The target is HTH_XRE from Clostridioides difficile: MVIYSIYYYVIIYYVLSSIYIVFGTYFRYYIIKKVAIKLLDIQINKLLENQNKTRYWLAKQIGMTHQNLTKLANNNTNSIKFDSLEKICMALKCSPNELFGWEQDK

The starting design is a minibinder of 88 residues: SAPAEILRGLERGLRRVFRAPLRLKDEADEEIEAYRRAIDDDGDEVDEEEAEAFIDELDERGMRKFARVLESVLRDLFRHVDRVLRNQ

Computed backbone of the complex, before any changes:
């Protein structure tokens, strides 16, 4: 009767292992969604480099502190005020799509 | 009968397995809510590295707890099957 014990043990082990893997995938996804951290991916550094301009220049143009602009440019924020978005787009002569890198035509 | 007793043990074990995810989600919800309130109250920017560390810690701790539940269930089921078969 040892073989019946081994057979049940192996089956239960595979079932529990499958449940562990499925829940683990779901649980991490659940945490990420509940935290809802949508960090901005703003292309400020790329656009500045392409125009041979500095973050210091941009901060001056839009009336933002260099510290706050640096946080924004390094994607250490989860929001941007609409008025700031407008000023940045005007100063860099870009669209919001270019600023967020949403023009993924290639 | 042995098959019926083994099935009842499986049923009890599976109930423990399915209850644990609900408890783990509730515990995570409490910690996530506290984390988000701290950020929203200050109006500060979210630090990506800090957020990722929070997610990793919560995930790892929850999964360690779940692994312990599964190990306990497996051990208890093995002992139960062994006891039932010895009583044949």
């Amino acid at each position: 009767m040892v073989i019946y014990s081994i057979y049940y043990y192996v089956i239960i082990y595979y079932v529990l292992s499958s449940i562990y893997i499925v829940f683990g995938t779901y649980f991490r996804y659940y945490i990420i969604k509940k935290v809802a951290i949508k960090l901005l991916d703003i292309q400020i550094n790329k656009l500045l480099e392409n125009q041979n301009k500095t973050r210091y220049w941009l901060a001056k143009q839009i009336g933002m502190t260099h510290q706050n602009l640096t946080k924004l440019a390094n994607n250490n924020t989860n929001s941007i005020k609409f008025d700031s978005l407008e000023k940045i787009c005007m100063a860099l002569k870009c669209s919001p799509n270019e600023l967020f890198g949403w023009e993924q035509d290639k | 009968s042995a098959p019926a007793e083994i099935l009842r043990g499986l049923e009890r074990g599976l109930r423990r397995v399915f209850r644990a995810p609900l408890r783990l989600k509730d515990e995570a919800d409490e910690e996530i809510e506290a984390y988000r309130r701290a950020i929203d109250d200050d109006g500060d920017e979210v630090d990506e590295e800090e957020a990722e560390a929070f997610i990793d810690e919560l995930d790892e701790r929850g999964m360690r707890k779940f692994a312990r539940v599964l190990e306990s269930v497996l051990r208890d089921l093995f002992r139960h099957v062994d006891r039932v078969l010895r009583n044949q």

The site is a long, largely hydrophobic helical face of the target, running from Tyr8 and Tyr9 through Ile12, Leu16, Ile19, Tyr20, Phe23 and Phe27 to Ile31 and Val35, with Arg28 and Lys34 adding positive charge. The binder lays two helices, joined by a loop, along this face. Every structure and outcome here comes from computation, with nothing measured in the laboratory. Each round makes its swaps in the binder, working from the running best.

The first round combines I32K, R36N and L70Y. Binder Ile32 rests against the target's Ile31, Lys34 and Val35, binder Arg36 hydrogen-bonds to the backbone of that valine, and binder Leu70 meets target Tyr20. The result is a large predicted loss, with no reliable pose. A lysine forced among hydrophobic groups and beside another lysine is a plausible cause, though any of the swaps could contribute.

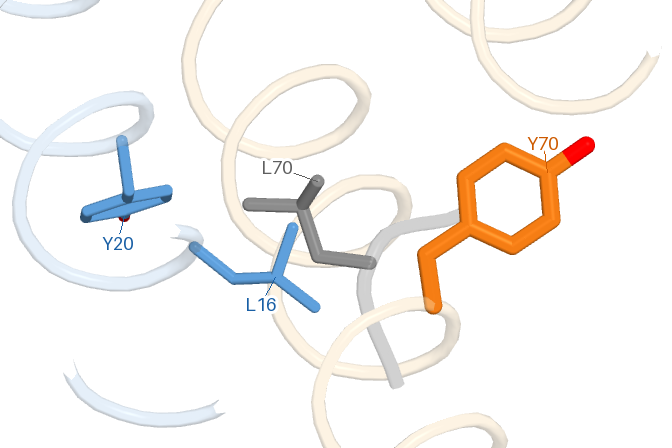
L70Y is overlaid on the earlier pose beside target Leu16 and Tyr20, with the old side chain gray, the new one orange and target residues blue. Dashes in these pictures mark polar contacts in a single prediction; only those that persist from model to model count as bonds in the text.

Round two tries F66E, replacing a ring that lies against the target's Ile19, Tyr20 and Phe23. This swap is predicted to diminish binding sharply, and the binder can no longer be placed with confidence. Glutamate probably fails twice over, covering less hydrophobic surface and bringing a charge that is costly to take out of water.

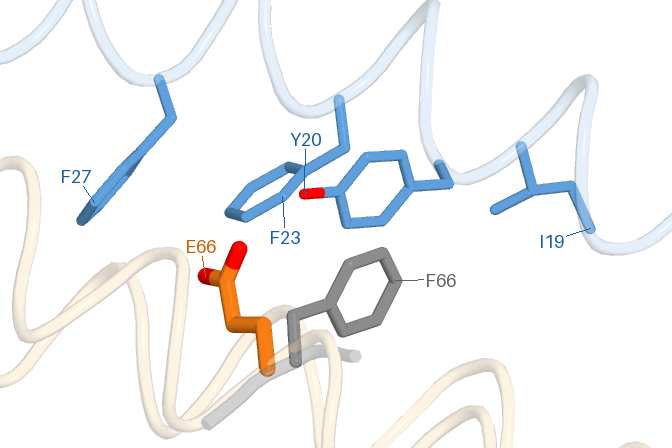
F66E is overlaid on the earlier pose among target Ile19, Tyr20, Phe23 and Phe27.

V17T, G62S and F78L follow in round three. On the target, the valine touches Ile19, the glycine grazes Phe27 and the phenylalanine meets Tyr9. The variant comes out far behind in the prediction and has no dependable pose. Two new hydroxyl groups facing nonpolar side chains may be responsible.

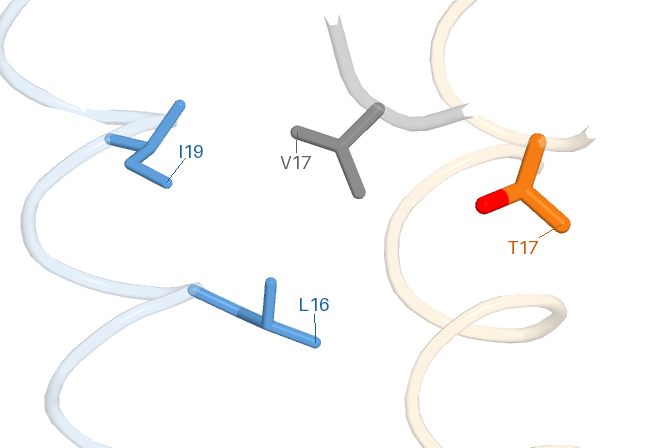
V17T is overlaid on the earlier pose near target Leu16 and Ile19.

Round four makes R36I alone, at the arginine that hydrogen-bonds to the backbone of target Val35. Predicted binding is essentially unchanged, and the swap is not kept. The isoleucine leans on target Lys38 and Leu39, while binder Glu33 forms a salt bridge with that lysine. These contacts may compensate for the missing hydrogen bond.

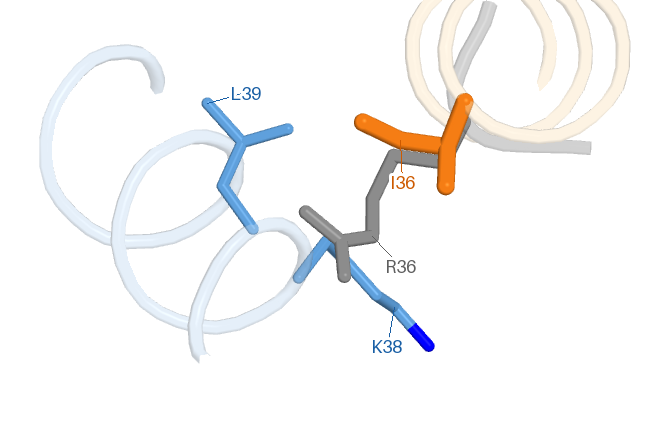
R36I is shown beside target Lys38 and Leu39.

Round five brings D29P, I32V and D59Y. Binder Asp29 hydrogen-bonds to target Tyr30 and pairs with target Lys34, binder Ile32 sits against target Ile31, Lys34 and Val35, and binder Asp59 pairs with target Arg28. The combination is computed to be unfavorable. Proline makes no lasting contact, valine retains only target Val35, and tyrosine lies against target Gly24, Phe27 and Arg28. The new ring probably cannot repay two lost salt bridges, and proline may also disturb the first helix.

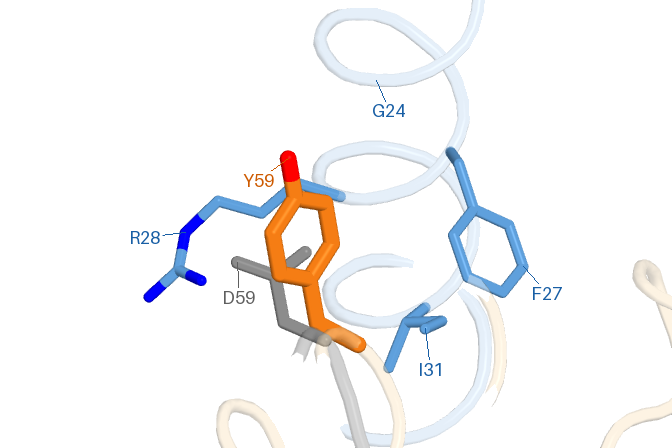
D59Y is shown with target Gly24, Phe27, Arg28 and Ile31.

In round six, V46D changes a loop residue with no steady partner, while L74A and F78P replace residues touching target Leu16 and Tyr9, respectively. A large predicted loss follows, leaving the pose uncertain. Proline lacks the backbone hydrogen a helix needs, so distortion of the second helix may compound the loss of hydrophobic surface.

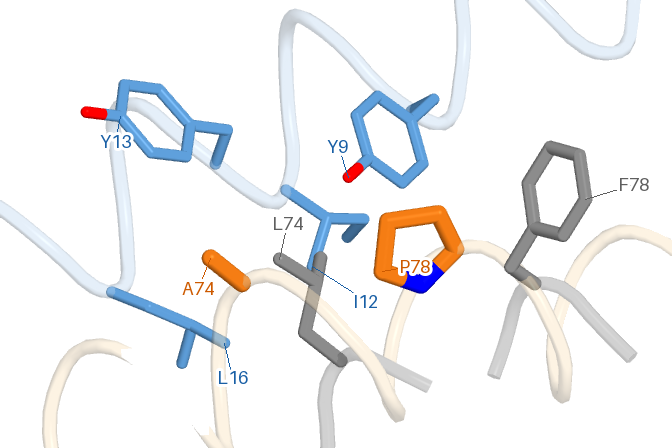
L74A and F78P are overlaid on the earlier pose by target Tyr9, Ile12, Tyr13 and Leu16.

Round seven tests D59E, G62A and F78L, at residues that respectively pair with the target's Arg28, brush its Phe27 and touch its Tyr9. The variant draws level in the prediction, so the starting design remains the running best. Glutamate preserves the salt bridge, alanine reaches target Phe27 and leucine still meets target Tyr9. Since F78L is tolerated here, suspicion for round three falls more on the two polar swaps.

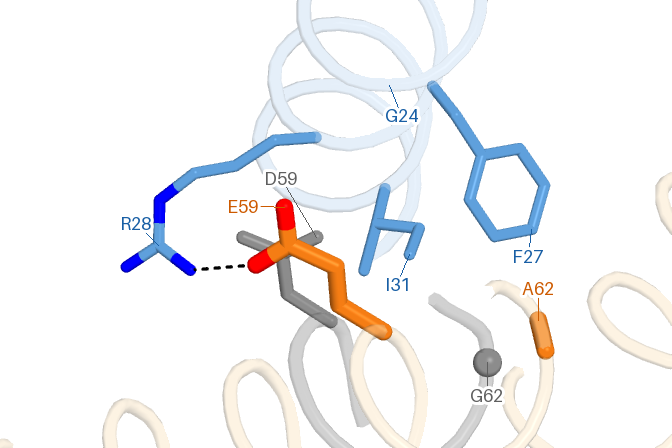
D59E and G62A are shown with target Gly24, Phe27, Arg28 and Ile31.

Round eight introduces K25L, E48V and L85E. Binder Lys25 lies along target Tyr26 and Tyr30, hydrogen-bonding to the former, while the other two residues only skim target Leu39 and Ser5. Together the swaps are predicted to boost binding, and all three enter the running best. Binder Leu25 nestles among the target's Phe23, Tyr26, Phe27 and Tyr30, and binder Glu85 touches target Met1 and hydrogen-bonds to target Ser5. Leucine plausibly suits the aromatic cluster better than lysine does, although this round cannot apportion the credit.

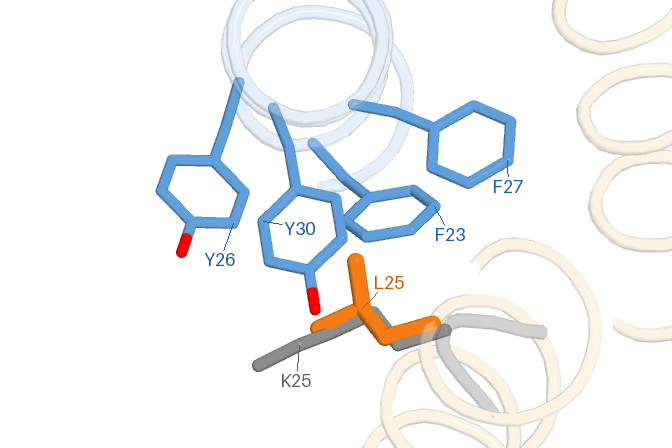
K25L is shown among target Phe23, Tyr26, Phe27 and Tyr30.

F54Y, L58E and F78H make up round nine, replacing side chains that contact target Val35, Ile31 and Tyr9, in that order. The set is computed to be strongly unfavorable, and no trustworthy pose emerges. Each swap makes a hydrophobic contact more polar, with the charge beside target Ile31 perhaps the hardest to accommodate.

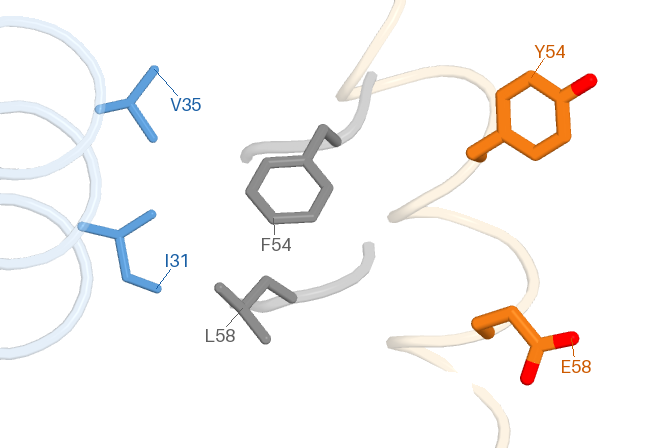
F54Y and L58E are overlaid on the earlier pose near target Ile31 and Val35.

Round ten makes the single swap L74Q, where leucine touches target Tyr13 and Leu16. It comes out ahead in the prediction and is carried forward. Glutamine keeps the contact with target Leu16, and elsewhere binder Phe18, Glu45 and Val48 pick up target Ile19, Thr77 and Leu39, respectively. The local contacts do not explain the gain, which may reflect a small shift in how the whole binder sits.

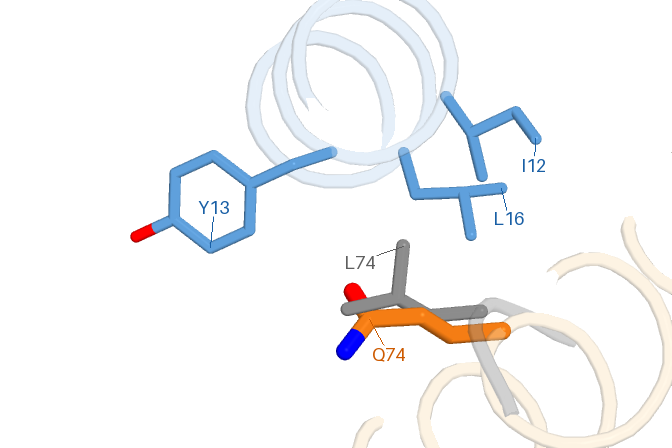
L74Q is shown with target Ile12, Tyr13 and Leu16.

Round eleven joins P21M to two reversions, V48E and E85L. The proline touches target Phe23, the valine meets target Leu39 and Asn76, and the glutamate lies against target Tyr4 while hydrogen-bonding to target Ser5. The prediction hardly moves, and the running best stands. Methionine keeps the proline's partner, binder Glu48 grazes target Thr77, and binder Leu85 rests on target Ser5 and Tyr8. This hints that K25L mattered most in round eight, though P21M clouds the comparison.

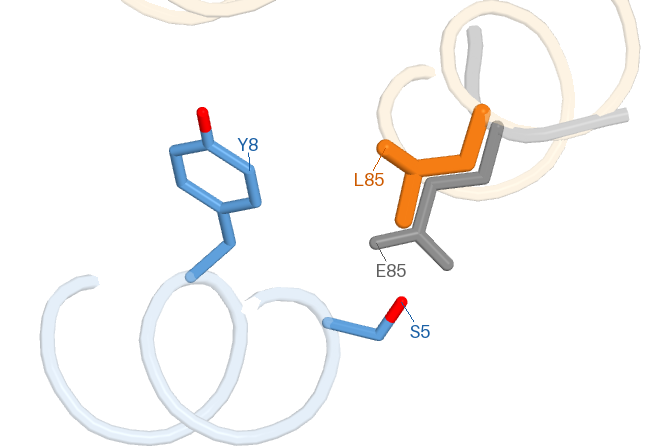
E85L is shown beside target Ser5 and Tyr8.

Next, round twelve applies D44F, E49Q and F78H. The aspartate lightly brushes target Asn78 and Ser79, the glutamate has no regular partner, and binder Phe78 covers target Tyr9 and Ile12. The outcome is a predicted loss. Neither of the first two replacements holds a contact, histidine retains only target Tyr9, and the binder's loop lets go of target Thr77 and Asn78. Binder Arg36 also approaches the like charge of target Lys38. Reduced packing and repulsion could both contribute.

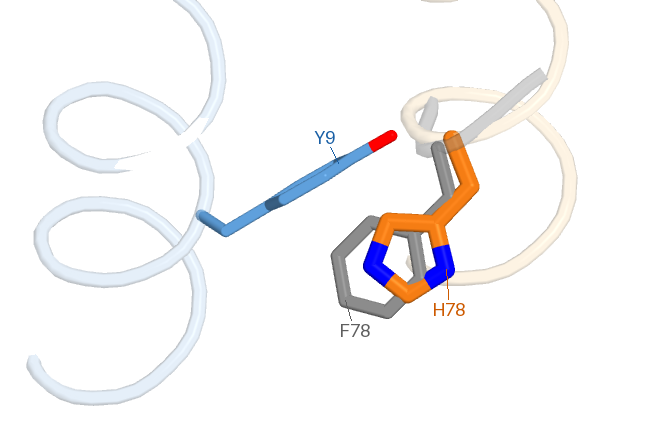
F78H is shown beside target Tyr9.

Round thirteen combines L10Q, F18L and L70M, at residues that respectively skim the target's Ile12 and press against its Ile19 and Tyr20. The design falls far behind in the prediction. Yet glutamine still skims the surface, leucine keeps target Ile19, and methionine reaches target Leu16 as well as Tyr20. Loop contacts with target Thr77 and Asn78 disappear, but the contacts scarcely account for so large a loss.

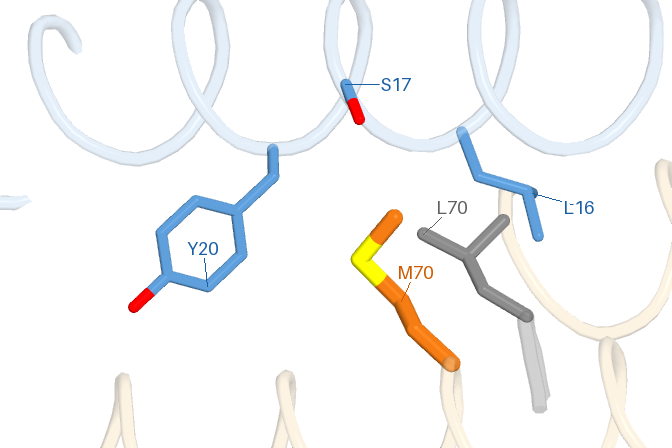
L70M is shown with target Leu16, Ser17 and Tyr20.

In round fourteen, I55V shortens a side chain lying against target Ile31, Ile32 and Val35. The swap is computed to be about neutral and is set aside. Valine gives up target Ile32 but holds the other two, suggesting that a smaller branched hydrophobic residue suffices.

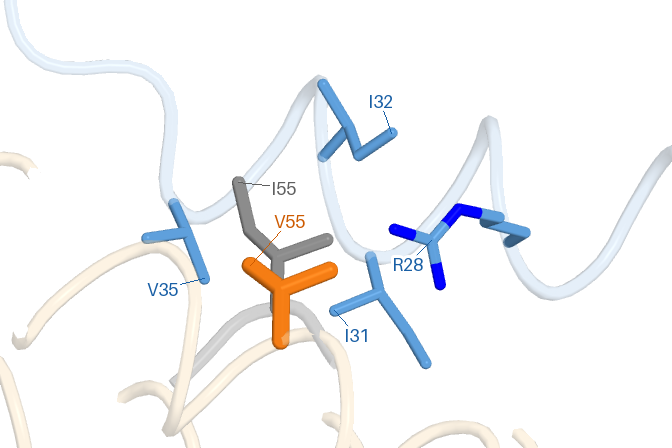
I55V is shown with target Arg28, Ile31, Ile32 and Val35.

Round fifteen replaces three glutamates through E45D, E60R and E85L. The first touches target Thr77, the second has no steady contact, and the third engages target Tyr4 and Ser5. There is no clear predicted gain or loss, and nothing is kept. Aspartate and arginine find no lasting partners, while leucine lies against target Tyr4, Ser5 and Tyr8. At binder position 85, packing again appears able to stand in for hydrogen bonding.

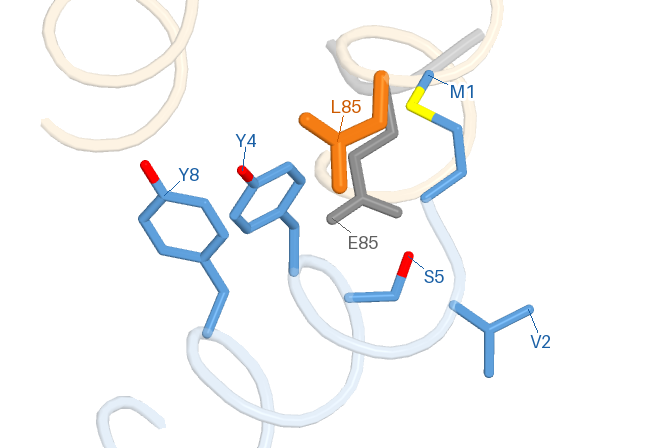
E85L is shown with target Met1, Val2, Tyr4, Ser5 and Tyr8.

Round sixteen alters the binder's loop with E45P, V46A and D47S. The glutamate touches target Thr77, the valine meets target Ile37 and Asn78 with a backbone hydrogen bond to the latter, and the aspartate pairs with target Lys71. Predicted binding stays much the same, leaving the running best in place. None of the replacements keeps a steady contact, so these loop interactions probably add little. Their disappearance is therefore a weak explanation for rounds twelve and thirteen.

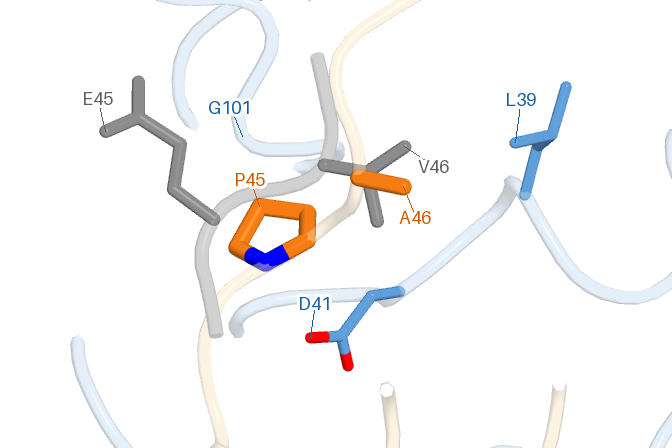
V46A and E45P are shown with target Leu39, Asp41 and Gly101.

L25R, D44S and L70A arrive in round seventeen. Binder Leu25 occupies the target's aromatic cluster, the aspartate grazes target Asn78 and Ser79, and binder Leu70 rests on target Tyr20. The swaps are predicted to diminish binding. Arginine touches only target Tyr30, serine has no stable partner, and alanine merely brushes target Leu16. Thinner hydrophobic packing at the two leucine positions is the likely cause.

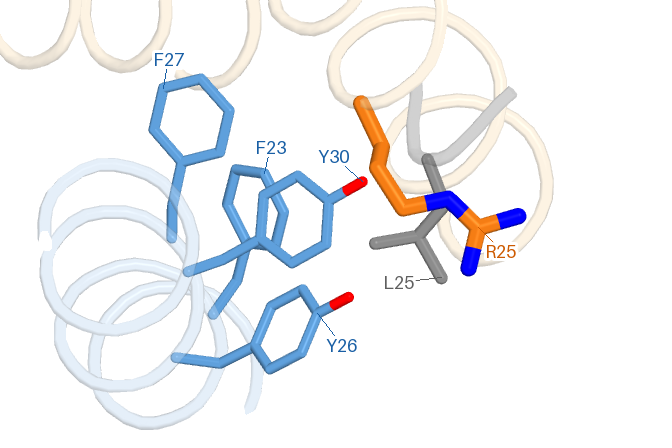
L25R is shown among target Phe23, Tyr26, Phe27 and Tyr30.

Round eighteen tests L58E by itself, at the leucine that contacts target Ile31. The predicted loss is large, and the binder has no reliable placement. This swap alone could thus account for round nine, probably because it puts an unpaired charge against a hydrophobic surface.

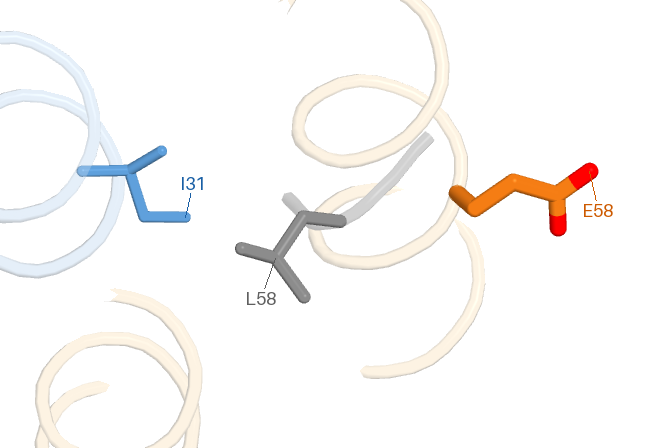
L58E is overlaid on the earlier pose beside target Ile31.

The best design overall is that of round ten, which carries K25L, E48V, L74Q and L85E. It comes out far ahead of the start in the prediction, with a confidently modelled interface.

Its sequence is: SAPAEILRGLERGLRRVFRAPLRLLDEADEEIEAYRRAIDDDGDEVDVEEAEAFIDELDERGMRKFARVLESVQRDLFRHVDRVERNQ

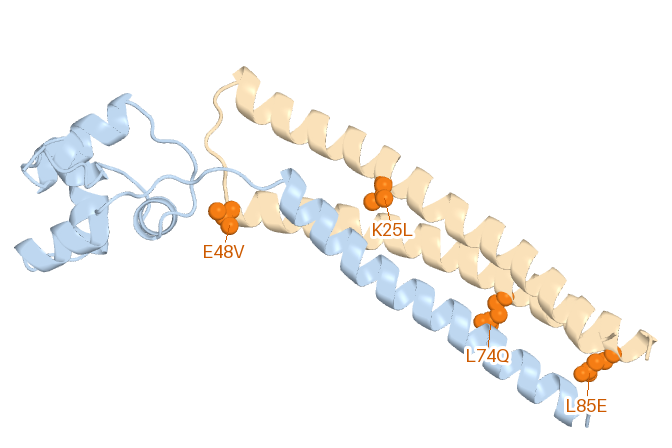
The final complex shows the target in pale blue and the binder in pale orange, with side chains that differ from the start as orange spheres.

The predictions favor a binder that keeps the middle of the target's hydrophobic face covered. The clearest cases are binder Phe66, against target Ile19, Tyr20 and Phe23, and binder Leu58, against target Ile31, where glutamate at either position brings a large predicted loss. Combined swaps give less direct support to leucine at binder position 25 in the aromatic cluster, leucine at 70 against target Tyr20, and hydrophobic residues at 17 and 32. Binder position 55 accepts isoleucine or valine, and 78 accepts phenylalanine or leucine. Acidic side chains at binder positions 29 and 59 appear well matched to target Lys34 and Arg28.

Polarity has a place too, since glutamine is favored over leucine at binder position 74, while positions 36 and 85 and loop residues 45 to 47 tolerate quite different side chains. The predictions argue most firmly against charges on the central hydrophobic contacts, and more tentatively against new prolines within the helices or trimming interface leucines to alanine.